# Varying a minibinder against a Paraburkholderia AbrB/MazE/SpoVT protein

The target is an AbrB/MazE/SpoVT family DNA-binding domain-containing protein from Paraburkholderia.

Target sequence: MNPLACCKKPLSVQRKGDMGITQAELAKGLLTRPRVAIFMGPLRSWQMELTADEKVLAVETQRGHPKTWRVLDDAIAFACEHCKDAEEIRIRFKDREFVAGNIR

Starting binder sequence: QPPYYLRRKKGKTINFKIAAKNDRWFIQMKEKDGKEYLRFYARNKKNPKKDYIDIYFDDEKEALYFPDSTEEEVEELLQ

A model of the two together, with the target as the first chain:
């Protein structure tokens, strides 16, 4: 197991679904120009998915659970800090998508 | 001519233009009288005291509902 390249595969595969990615892995620059989707989870908390290279990665804690934010802008700030080259940030709410206009 | 209804378009994304210094945008989920809505802050240089728009979702009409906005105000924020 190499340190980072092998971490591209699903970490511990906490469940079906494709893959997860942690903040630590994001900090290491494993993704380039991801598309960010922020959506409401079941407990009125926001969750995040990243799409890069045709793969969808759930942002997770190190224990493999979805990372959550209570405040939408905190999720956005997370994306801005850890996905600085994101192509876009989408917010999904009640079957609608809202996109910030010109994301760098 | 508030209120304004924007009918849901299946599979379509609604893009809001956010007038911010760094093309940043600020949005909050809020709740009033048991109804969840989004408050979308568009940093409006003309009226910094009121630079937001409230967006409700009407499931029965499958539409976005803007209780305090005119069509022109909503269209100004869309891309």
């Amino acid at each position: 197991m190499n340190p980072l390249a092998c971490c591209k595969k699903p970490l511990s595969v906490q469940r079906k679904g494709d893959m997860g990615i942690t903040q630590a892995e994001l900090a290491k620059g494993l993704l380039t120009r991801p598309r960010v989707a922020i959506f409401m989870g079941p407990l009125r908390s926001w969750q995040m998915e990243l799409t890069a290279d045709e793969k969808v990665l759930a942002v997770e804690t190190q224990r493999g659970h979805p990372k959550t934010w209570r405040v939408l802008d905190d999720a956005i700030a997370f994306a801005c800090e850890h996905c600085k080259d994101a192509e876009e940030i989408r917010i999904r709410f009640k079957d609608r998508e809202f996109v910030a206009g010109n994301i760098r | 001519q508030p209120p304004y209804y924007l009918r849901r378009k299946k599979g379509k994304t609604i893009n809001f233009k956010i007038a911010a210094k760094n093309d940043r945008w600020f949005i909050q989920m809020k709740e009033k009288d048991g109804k969840e809505y989004l408050r979308f802050y568009a940093r409006n240089k003309k009226n910094p005291k009121k630079d937001y728009i409230d967006i409700y979702f009407d499931d029965e009409k499958e539409a976005l509902y803007f209780p305090d906005s005119t069509e022109e105000e909503v269209e100004e924020l869309l891309q």

Every structure and binding outcome here is a computed prediction, with no laboratory measurement behind it.

## 1. Positions 57 and 79

The first candidate changes the binder's F to S at position 57 and Q to N at position 79. F57 rests against the target's K94 and R96, while the terminal Q79 only grazes target G101. If we introduce these replacements, we see looser predicted binding, and the starting design stays the running best.

The candidate has no reliable docking position. Losing an aromatic ring that lies along the hydrocarbon stems of lysine and arginine is a plausible cause, though the replacements are not tested separately.

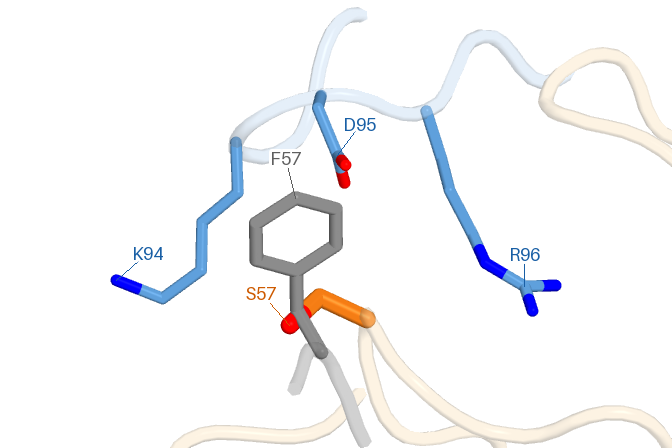
F to S at position 57 beside target K94, D95 and R96, with the old side chain gray, the new one orange and target residues blue. Here and below, any dashes link polar atoms that lie close in one sampled model; the text follows the consensus of the predictions, so the two can differ.

## 2. Position 55

The binder's I55 sits on a strand and touches the target's F98. Within the binder, changing I to L at position 55 decreases predicted affinity, so isoleucine stays.

The modelled complex is too uncertain to show new contacts. Since these side chains match in size and are similarly greasy, shape probably matters: isoleucine branches next to the backbone, which tends to suit a strand.

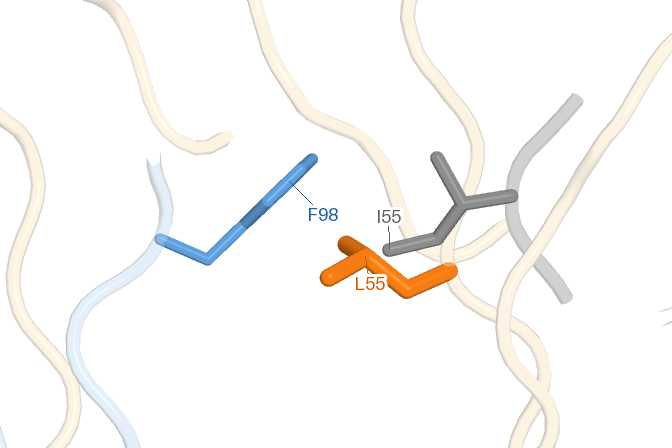
I to L at position 55, next to target F98.

## 3. Positions 23 and 29

Next come D to G at position 23, a loop site with no lasting target contact, and M to I at position 29, where methionine reaches from a strand to the target's M40, W46 and F93. Assessed for binding, this candidate is predicted to hold about as strongly as the running best, and it is not adopted.

I29 keeps W46 and F93 but lets go of M40, which suggests that methionine's full reach is dispensable.

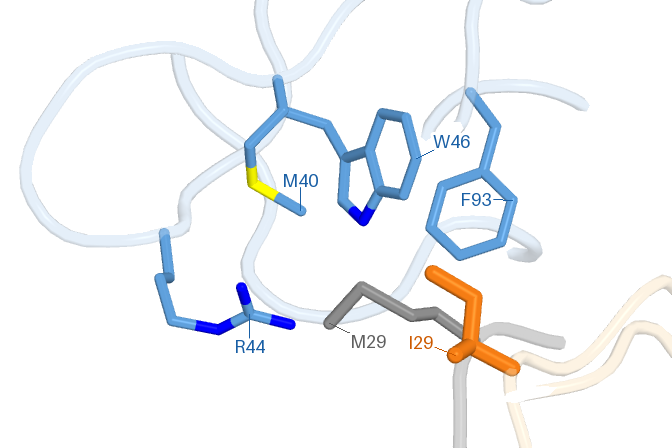
M to I at position 29, among target M40, R44, W46 and F93.

## 4. Positions 13 and 14

This candidate pairs T to W at position 13 with I to V at position 14. T13 hydrogen-bonds to the target's E97 and touches its V99. I14 pairs backbone to backbone with those same residues while leaning on target F98. The way I read the prediction, the pair is a loss for binding, and it is set aside.

No dependable arrangement emerges. Tryptophan may crowd the paired strands, or the shorter valine may cover F98 less well.

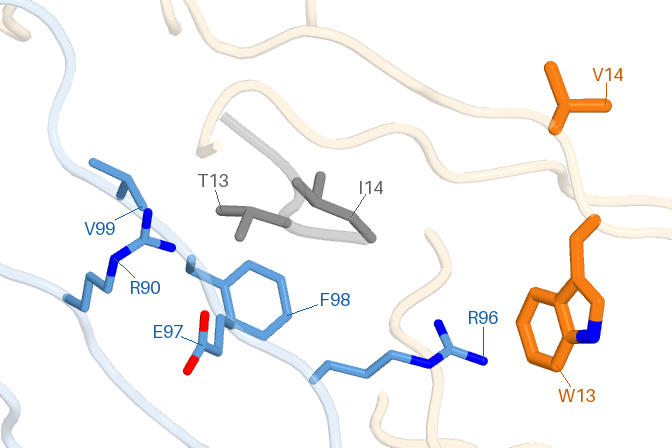
T to W at position 13 and I to V at position 14, laid onto the earlier design's pose beside target R90 and R96 through V99.

## 5. Positions 16 and 24

Here the replacements are F to N at position 16 and R to H at position 24. F16 lies against the target's F98 and makes backbone hydrogen bonds with its V99 and G101, while the binder's R24 just brushes target C80. Predicted affinity class: compromised. Neither replacement is kept.

The binder cannot be placed with confidence. A small, polar asparagine is probably a poor substitute for a ring on this hydrophobic surface, although the histidine may contribute too.

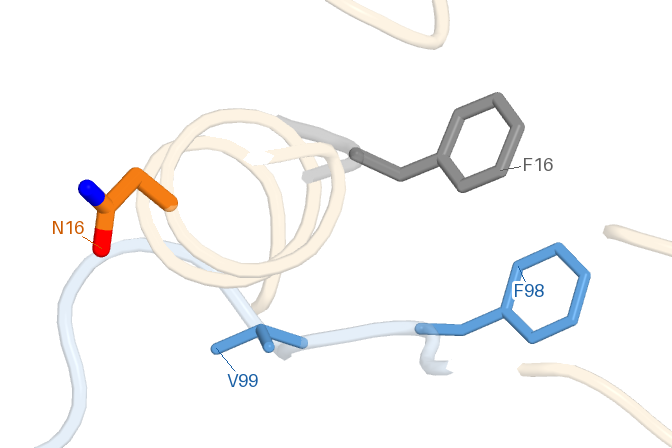
F to N at position 16, laid onto the earlier design's pose near target F98 and V99.

## 6. Positions 25 and 29

The next entry combines W to P at position 25 with M to V at position 29. The loop residue W25 contacts the target's I76, I89 and A100, and M29 contacts its M40, W46 and F93. Predicted verdict: a greatly improved binder, which becomes the running best.

P25 retains I76 and A100, and V29 retains W46 and F93. The binder's N15 and R24 also gain contact with target V99 and A77, respectively. Proline may stiffen the loop while valine favors the strand, letting smaller side chains settle neatly against the target.

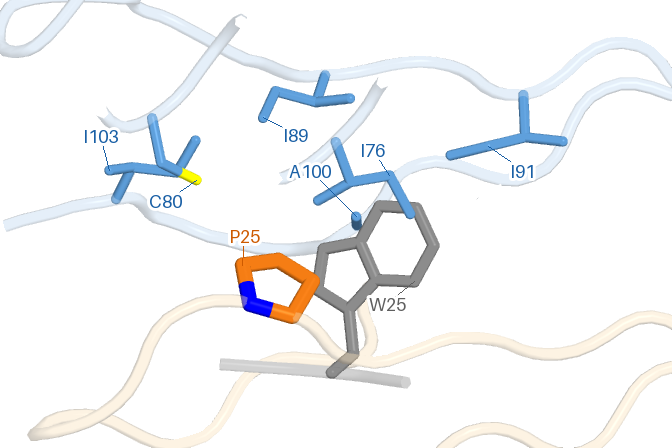
W to P at position 25, with target residues including I76, I89 and A100.

## 7. Position 18

In the running best, the loop residue I18 makes backbone hydrogen bonds with the target's V99 and G101. If we introduce I to F at position 18, we see roughly steady predicted binding, and the running best stands.

F18 lies against target A100 and N102. This loop seems able to accommodate a larger hydrophobic side chain without profiting from it.

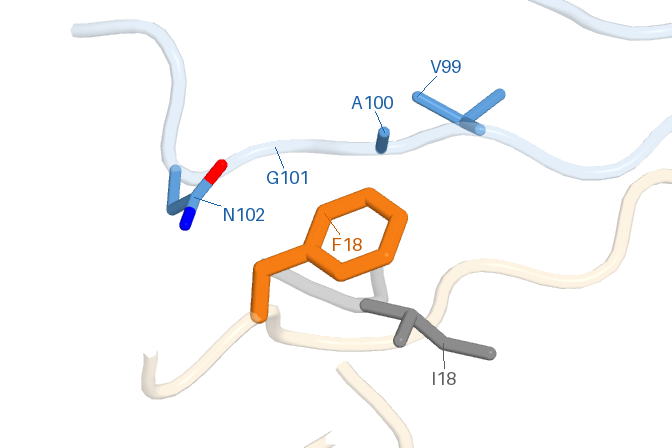
I to F at position 18, alongside target V99, A100, G101 and N102.

## 8. Positions 64 and 78

This candidate carries L to I at position 64 and L to F at position 78. L64 presses on the target's R96 and F98, whereas L78 has no consistent partner there. Together, the changes increase the binder's predicted affinity, and both are carried forward.

I64 now only skims R96, and F78 lightly meets F98. Elsewhere, the binder's K12 gains contact with target D95 and backbone pairing with E97. The benefit may come indirectly through that longer strand pairing, but neither replacement can be credited alone.

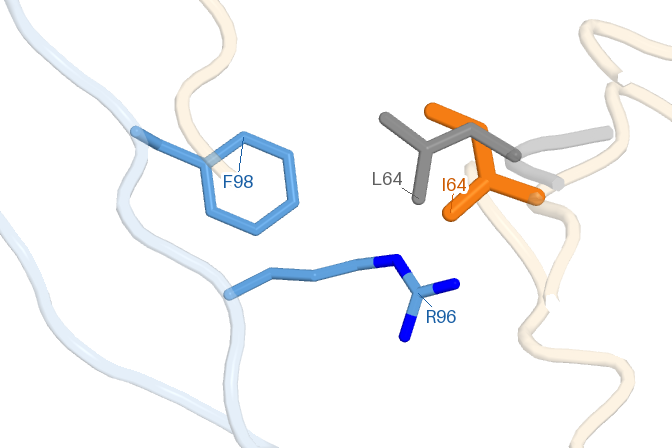
L to I at position 64, near target R96 and F98.

## 9. Positions 24 and 29

Now come R to Y at position 24 and V to L at position 29. R24 forms a salt bridge with D73 on the target's helix and lies along its A77 and C80. V29 touches target W46, L72 and F93. When binding is assessed, the candidate is predicted to hold far less strongly than the running best, and it is dropped.

Y24 touches target I76 and C80 but cannot form the salt bridge, and L29 loses L72. The missing charge, the altered branching or both could be responsible.

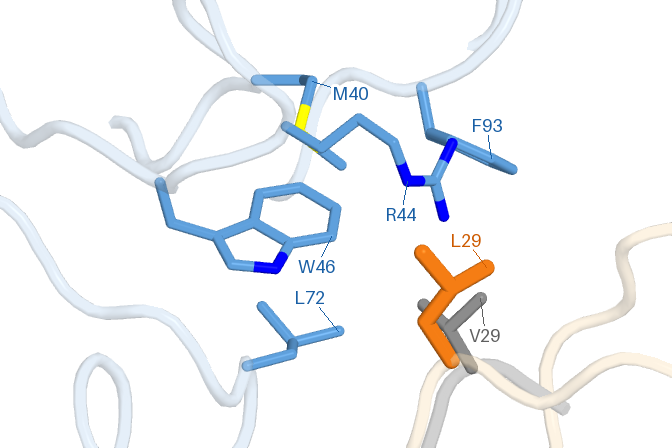
V to L at position 29, with target residues including W46, L72 and F93.

## 10. Positions 27 and 64

The replacements are I to V at position 27 and I back to L at position 64. I27 sits against L72 and I76 of the target's helix, and I64 grazes target R96. As I see it, this is a predicted loss for binding, so both isoleucines stay.

V27 keeps those helix contacts and adds a backbone hydrogen bond to target D73, while L64 again presses on R96 and F98. The binder's I18 loses target I103, but the contacts offer no clear explanation.

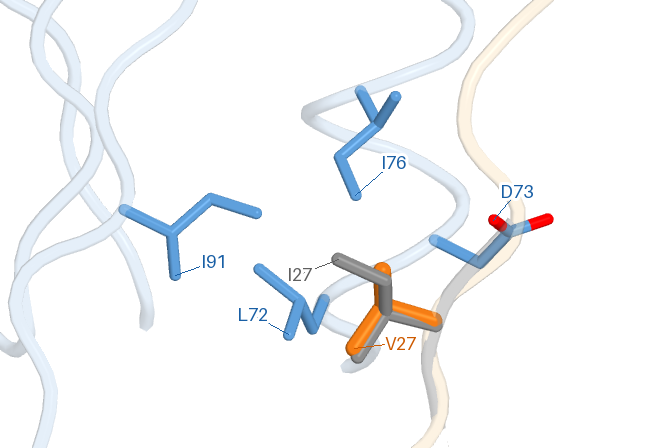
I to V at position 27, facing target L72, D73, I76 and I91.

## 11. Positions 36 and 62

This candidate makes E to S at position 36 and E to N at position 62, both on strands. E36 rests on the target's F93, and E62 has a backbone hydrogen bond to its R96. Expected affinity class: compromised. The running best is unchanged.

N62 preserves that bond, while S36 hardly reaches target F93 and K94. Serine may be too short to replace glutamate's stem, and removing negative charge near a basic target loop may also cost something.

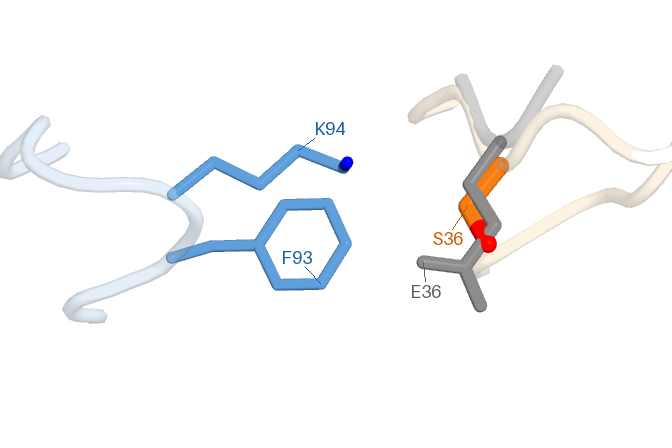
E to S at position 36, beside target F93 and K94.

## 12. Positions 26 and 36

This entry has F to P at position 26, where the loop's phenylalanine touches target D73, and E to I at position 36, where glutamate touches target F93. Computed verdict: a severely impaired binder, which is not retained.

There is no trustworthy complex to inspect. A second proline directly after P25 could distort the binder's loop, or position 36 may prefer glutamate to a branched hydrophobic residue.

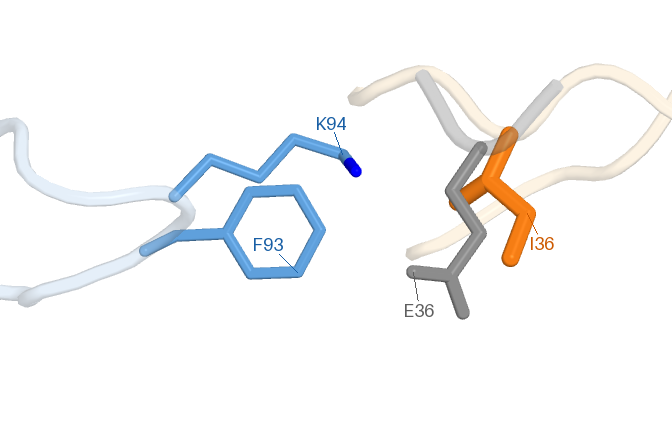
E to I at position 36, laid onto the earlier design's pose by target F93 and K94.

## 13. Position 8

The binder's loop residue R8 has no stable target contact in the running best. In the starting design, it forms a salt bridge with target D95 but also lies against the positively charged R96. If we introduce R to L at position 8, we see tighter predicted binding, and this becomes the running best.

L8 nestles against R96 and makes a backbone hydrogen bond to it. Nearby, the binder's K10 meets D95, and G11 pairs with that residue's backbone. Removing a like charge probably lets the whole loop lie closer to the target.

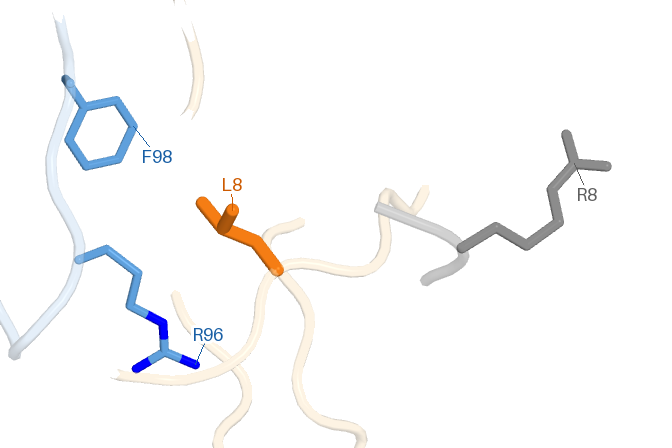
R to L at position 8 near target R96 and F98, with the old binder laid onto the new pose.

## 14. Position 14

The binder's I14 pairs with the backbone of target E97 and V99, and its side chain covers F98. Changing I to P at position 14 sharply decreases modelled affinity, so isoleucine remains.

P14 makes only glancing contact with E97, and the hydrogen bonds from the binder's L8 and G11 disappear too. Proline has no backbone amide hydrogen to donate, so it likely breaks the strand pairing and unsettles the adjoining loop.

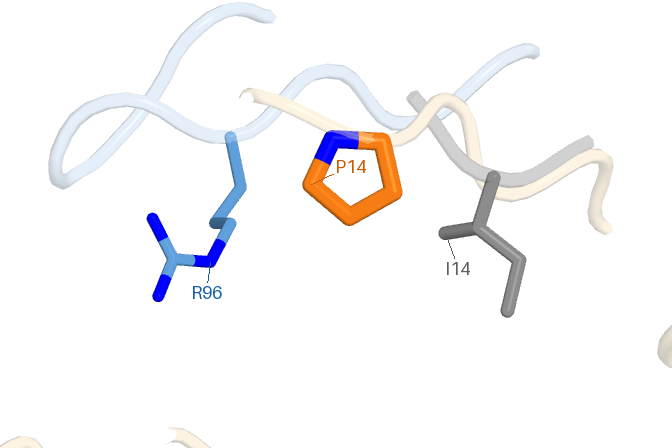
I to P at position 14 near target R96, with the old binder laid onto the new pose.

## 15. Positions 14 and 36

Next are I to Y at position 14 and E to K at position 36, whose current side chains touch target F98 and F93, respectively. Assessed against the target, the candidate is expected to bind far less strongly than the running best, and it is discarded.

The binder shifts position. Y14 keeps the backbone pairing but loses F98, K36 forms a salt bridge with target D74, and the binder's R24 loses its bridge to D73. The new charge pair apparently cannot make up for the disturbed fit, though either replacement could drive the shift.

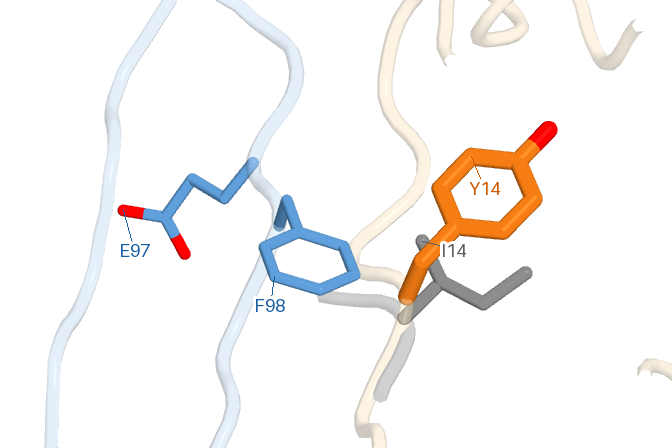
I to Y at position 14, beside target E97 and F98.

## 16. Positions 62 and 78

This candidate has E to D at position 62 and F to Y at position 78. At this stage E62 only brushes target R96, and F78 only brushes target F98. My reading of the prediction is a large loss for binding, and neither replacement is kept.

D62 still grazes R96, while Y78 has no persistent contact. Farther away, the binder's F16 loses target V99 and A100, and I27 loses a backbone hydrogen bond to D73, although other contacts appear. The local changes do not explain so large a drop, which may reflect altered packing within the binder.

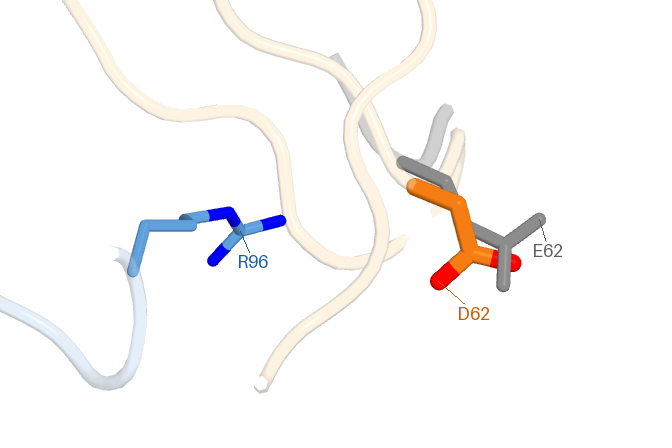
E to D at position 62, next to target R96.

## 17. Positions 16 and 36

Here we have F to Y at position 16 and E to Y at position 36. F16 now sits among the target's I91, F98, V99 and A100, and E36 still touches its F93. Modelled affinity class: heavily compromised. The running best holds.

The binder's placement is uncertain. Tyrosine at 16 may push a hydroxyl into a nonpolar patch, but the bulky replacement at 36 could matter as much.

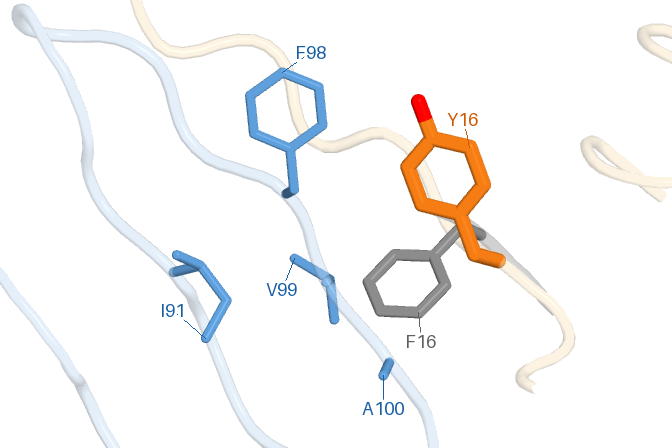
F to Y at position 16, among target I91, F98, V99 and A100.

## 18. Position 25

The entry here is P to W at position 25, restoring the starting residue where proline touches target I76. Predicted verdict: an impaired binder, so proline stays.

W25 reaches target A100 as well as I76, but the binder's F40 loses contact with target F98. This single replacement shows that the predictions favor proline in its own right, perhaps because loop shape counts for more here than side-chain bulk.

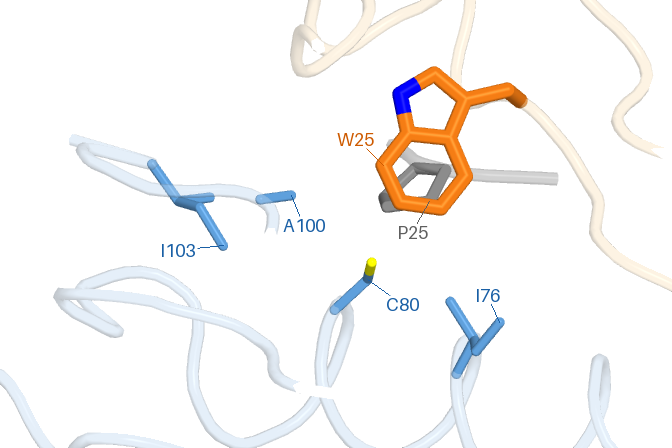
P to W at position 25, with target I76, C80, A100 and I103.

## 19. Position 16

The binder's F16 occupies the patch formed by target I91, F98, V99 and A100, and pairs with the V99 backbone. If we introduce F to W at position 16, we see looser predicted binding, and phenylalanine is retained.

W16 keeps the same partners, but the binder's I27 loses its backbone hydrogen bond to target D73. The larger ring may nudge the binder away from the helix.

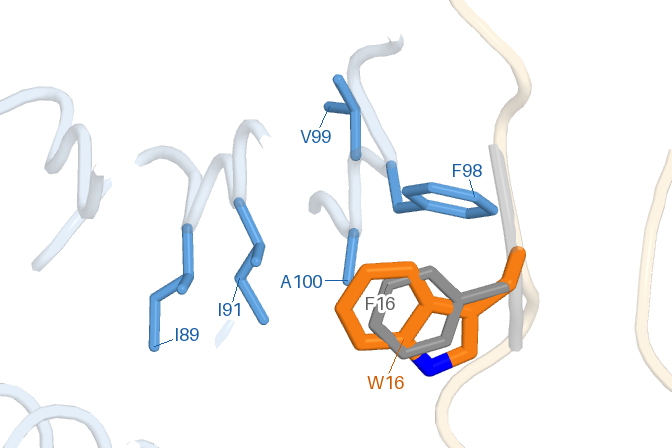
F to W at position 16, among target I89, I91, F98, V99 and A100.

## What this target wants from a binder

The overall best is candidate 13, predicted to bind far better than the start and with a confidently modelled interface. It carries R to L at position 8, W to P at position 25, M to V at position 29, L to I at position 64 and L to F at position 78.

Final binder sequence: QPPYYLRLKKGKTINFKIAAKNDRPFIQVKEKDGKEYLRFYARNKKNPKKDYIDIYFDDEKEAIYFPDSTEEEVEELFQ

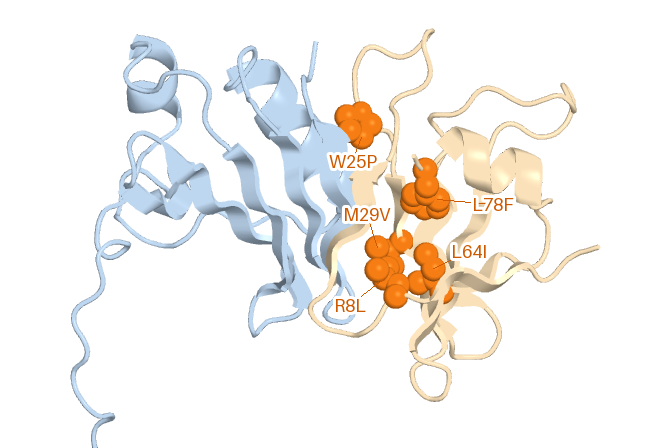
The whole final complex, with the target pale blue, the binder pale orange and side chains that differ from the start as orange spheres.

The predictions favor a binder that pairs its backbone with the target's stretch from D95 to V99, using G11, K12, I14 and F16. Isoleucine at 14 and phenylalanine at 16 add well-fitted hydrophobic side chains, joining the binder's L38, F40 and F57 around target F98. Beside target R96, an uncharged leucine is preferred to arginine at position 8, while the binder's D59 supplies a salt bridge.

Along the target's helix, the favored design has a positive R24 facing D73, a compact P25 on I76 and a branched, hydrophobic I27 against L72 and I76. The binder's V29 and E36 cover target F93. Every candidate replacing E36 fares worse, though always with a second replacement alongside.

The predictions argue against proline in the pairing strand, a larger ring at 16 or tryptophan at 25, and probably against polar groups at 16. They also counsel care with seemingly mild replacements at 55, 62, 64 and 78, since candidates altered there can lose predicted affinity even though these positions have little direct contact with the target in the final design.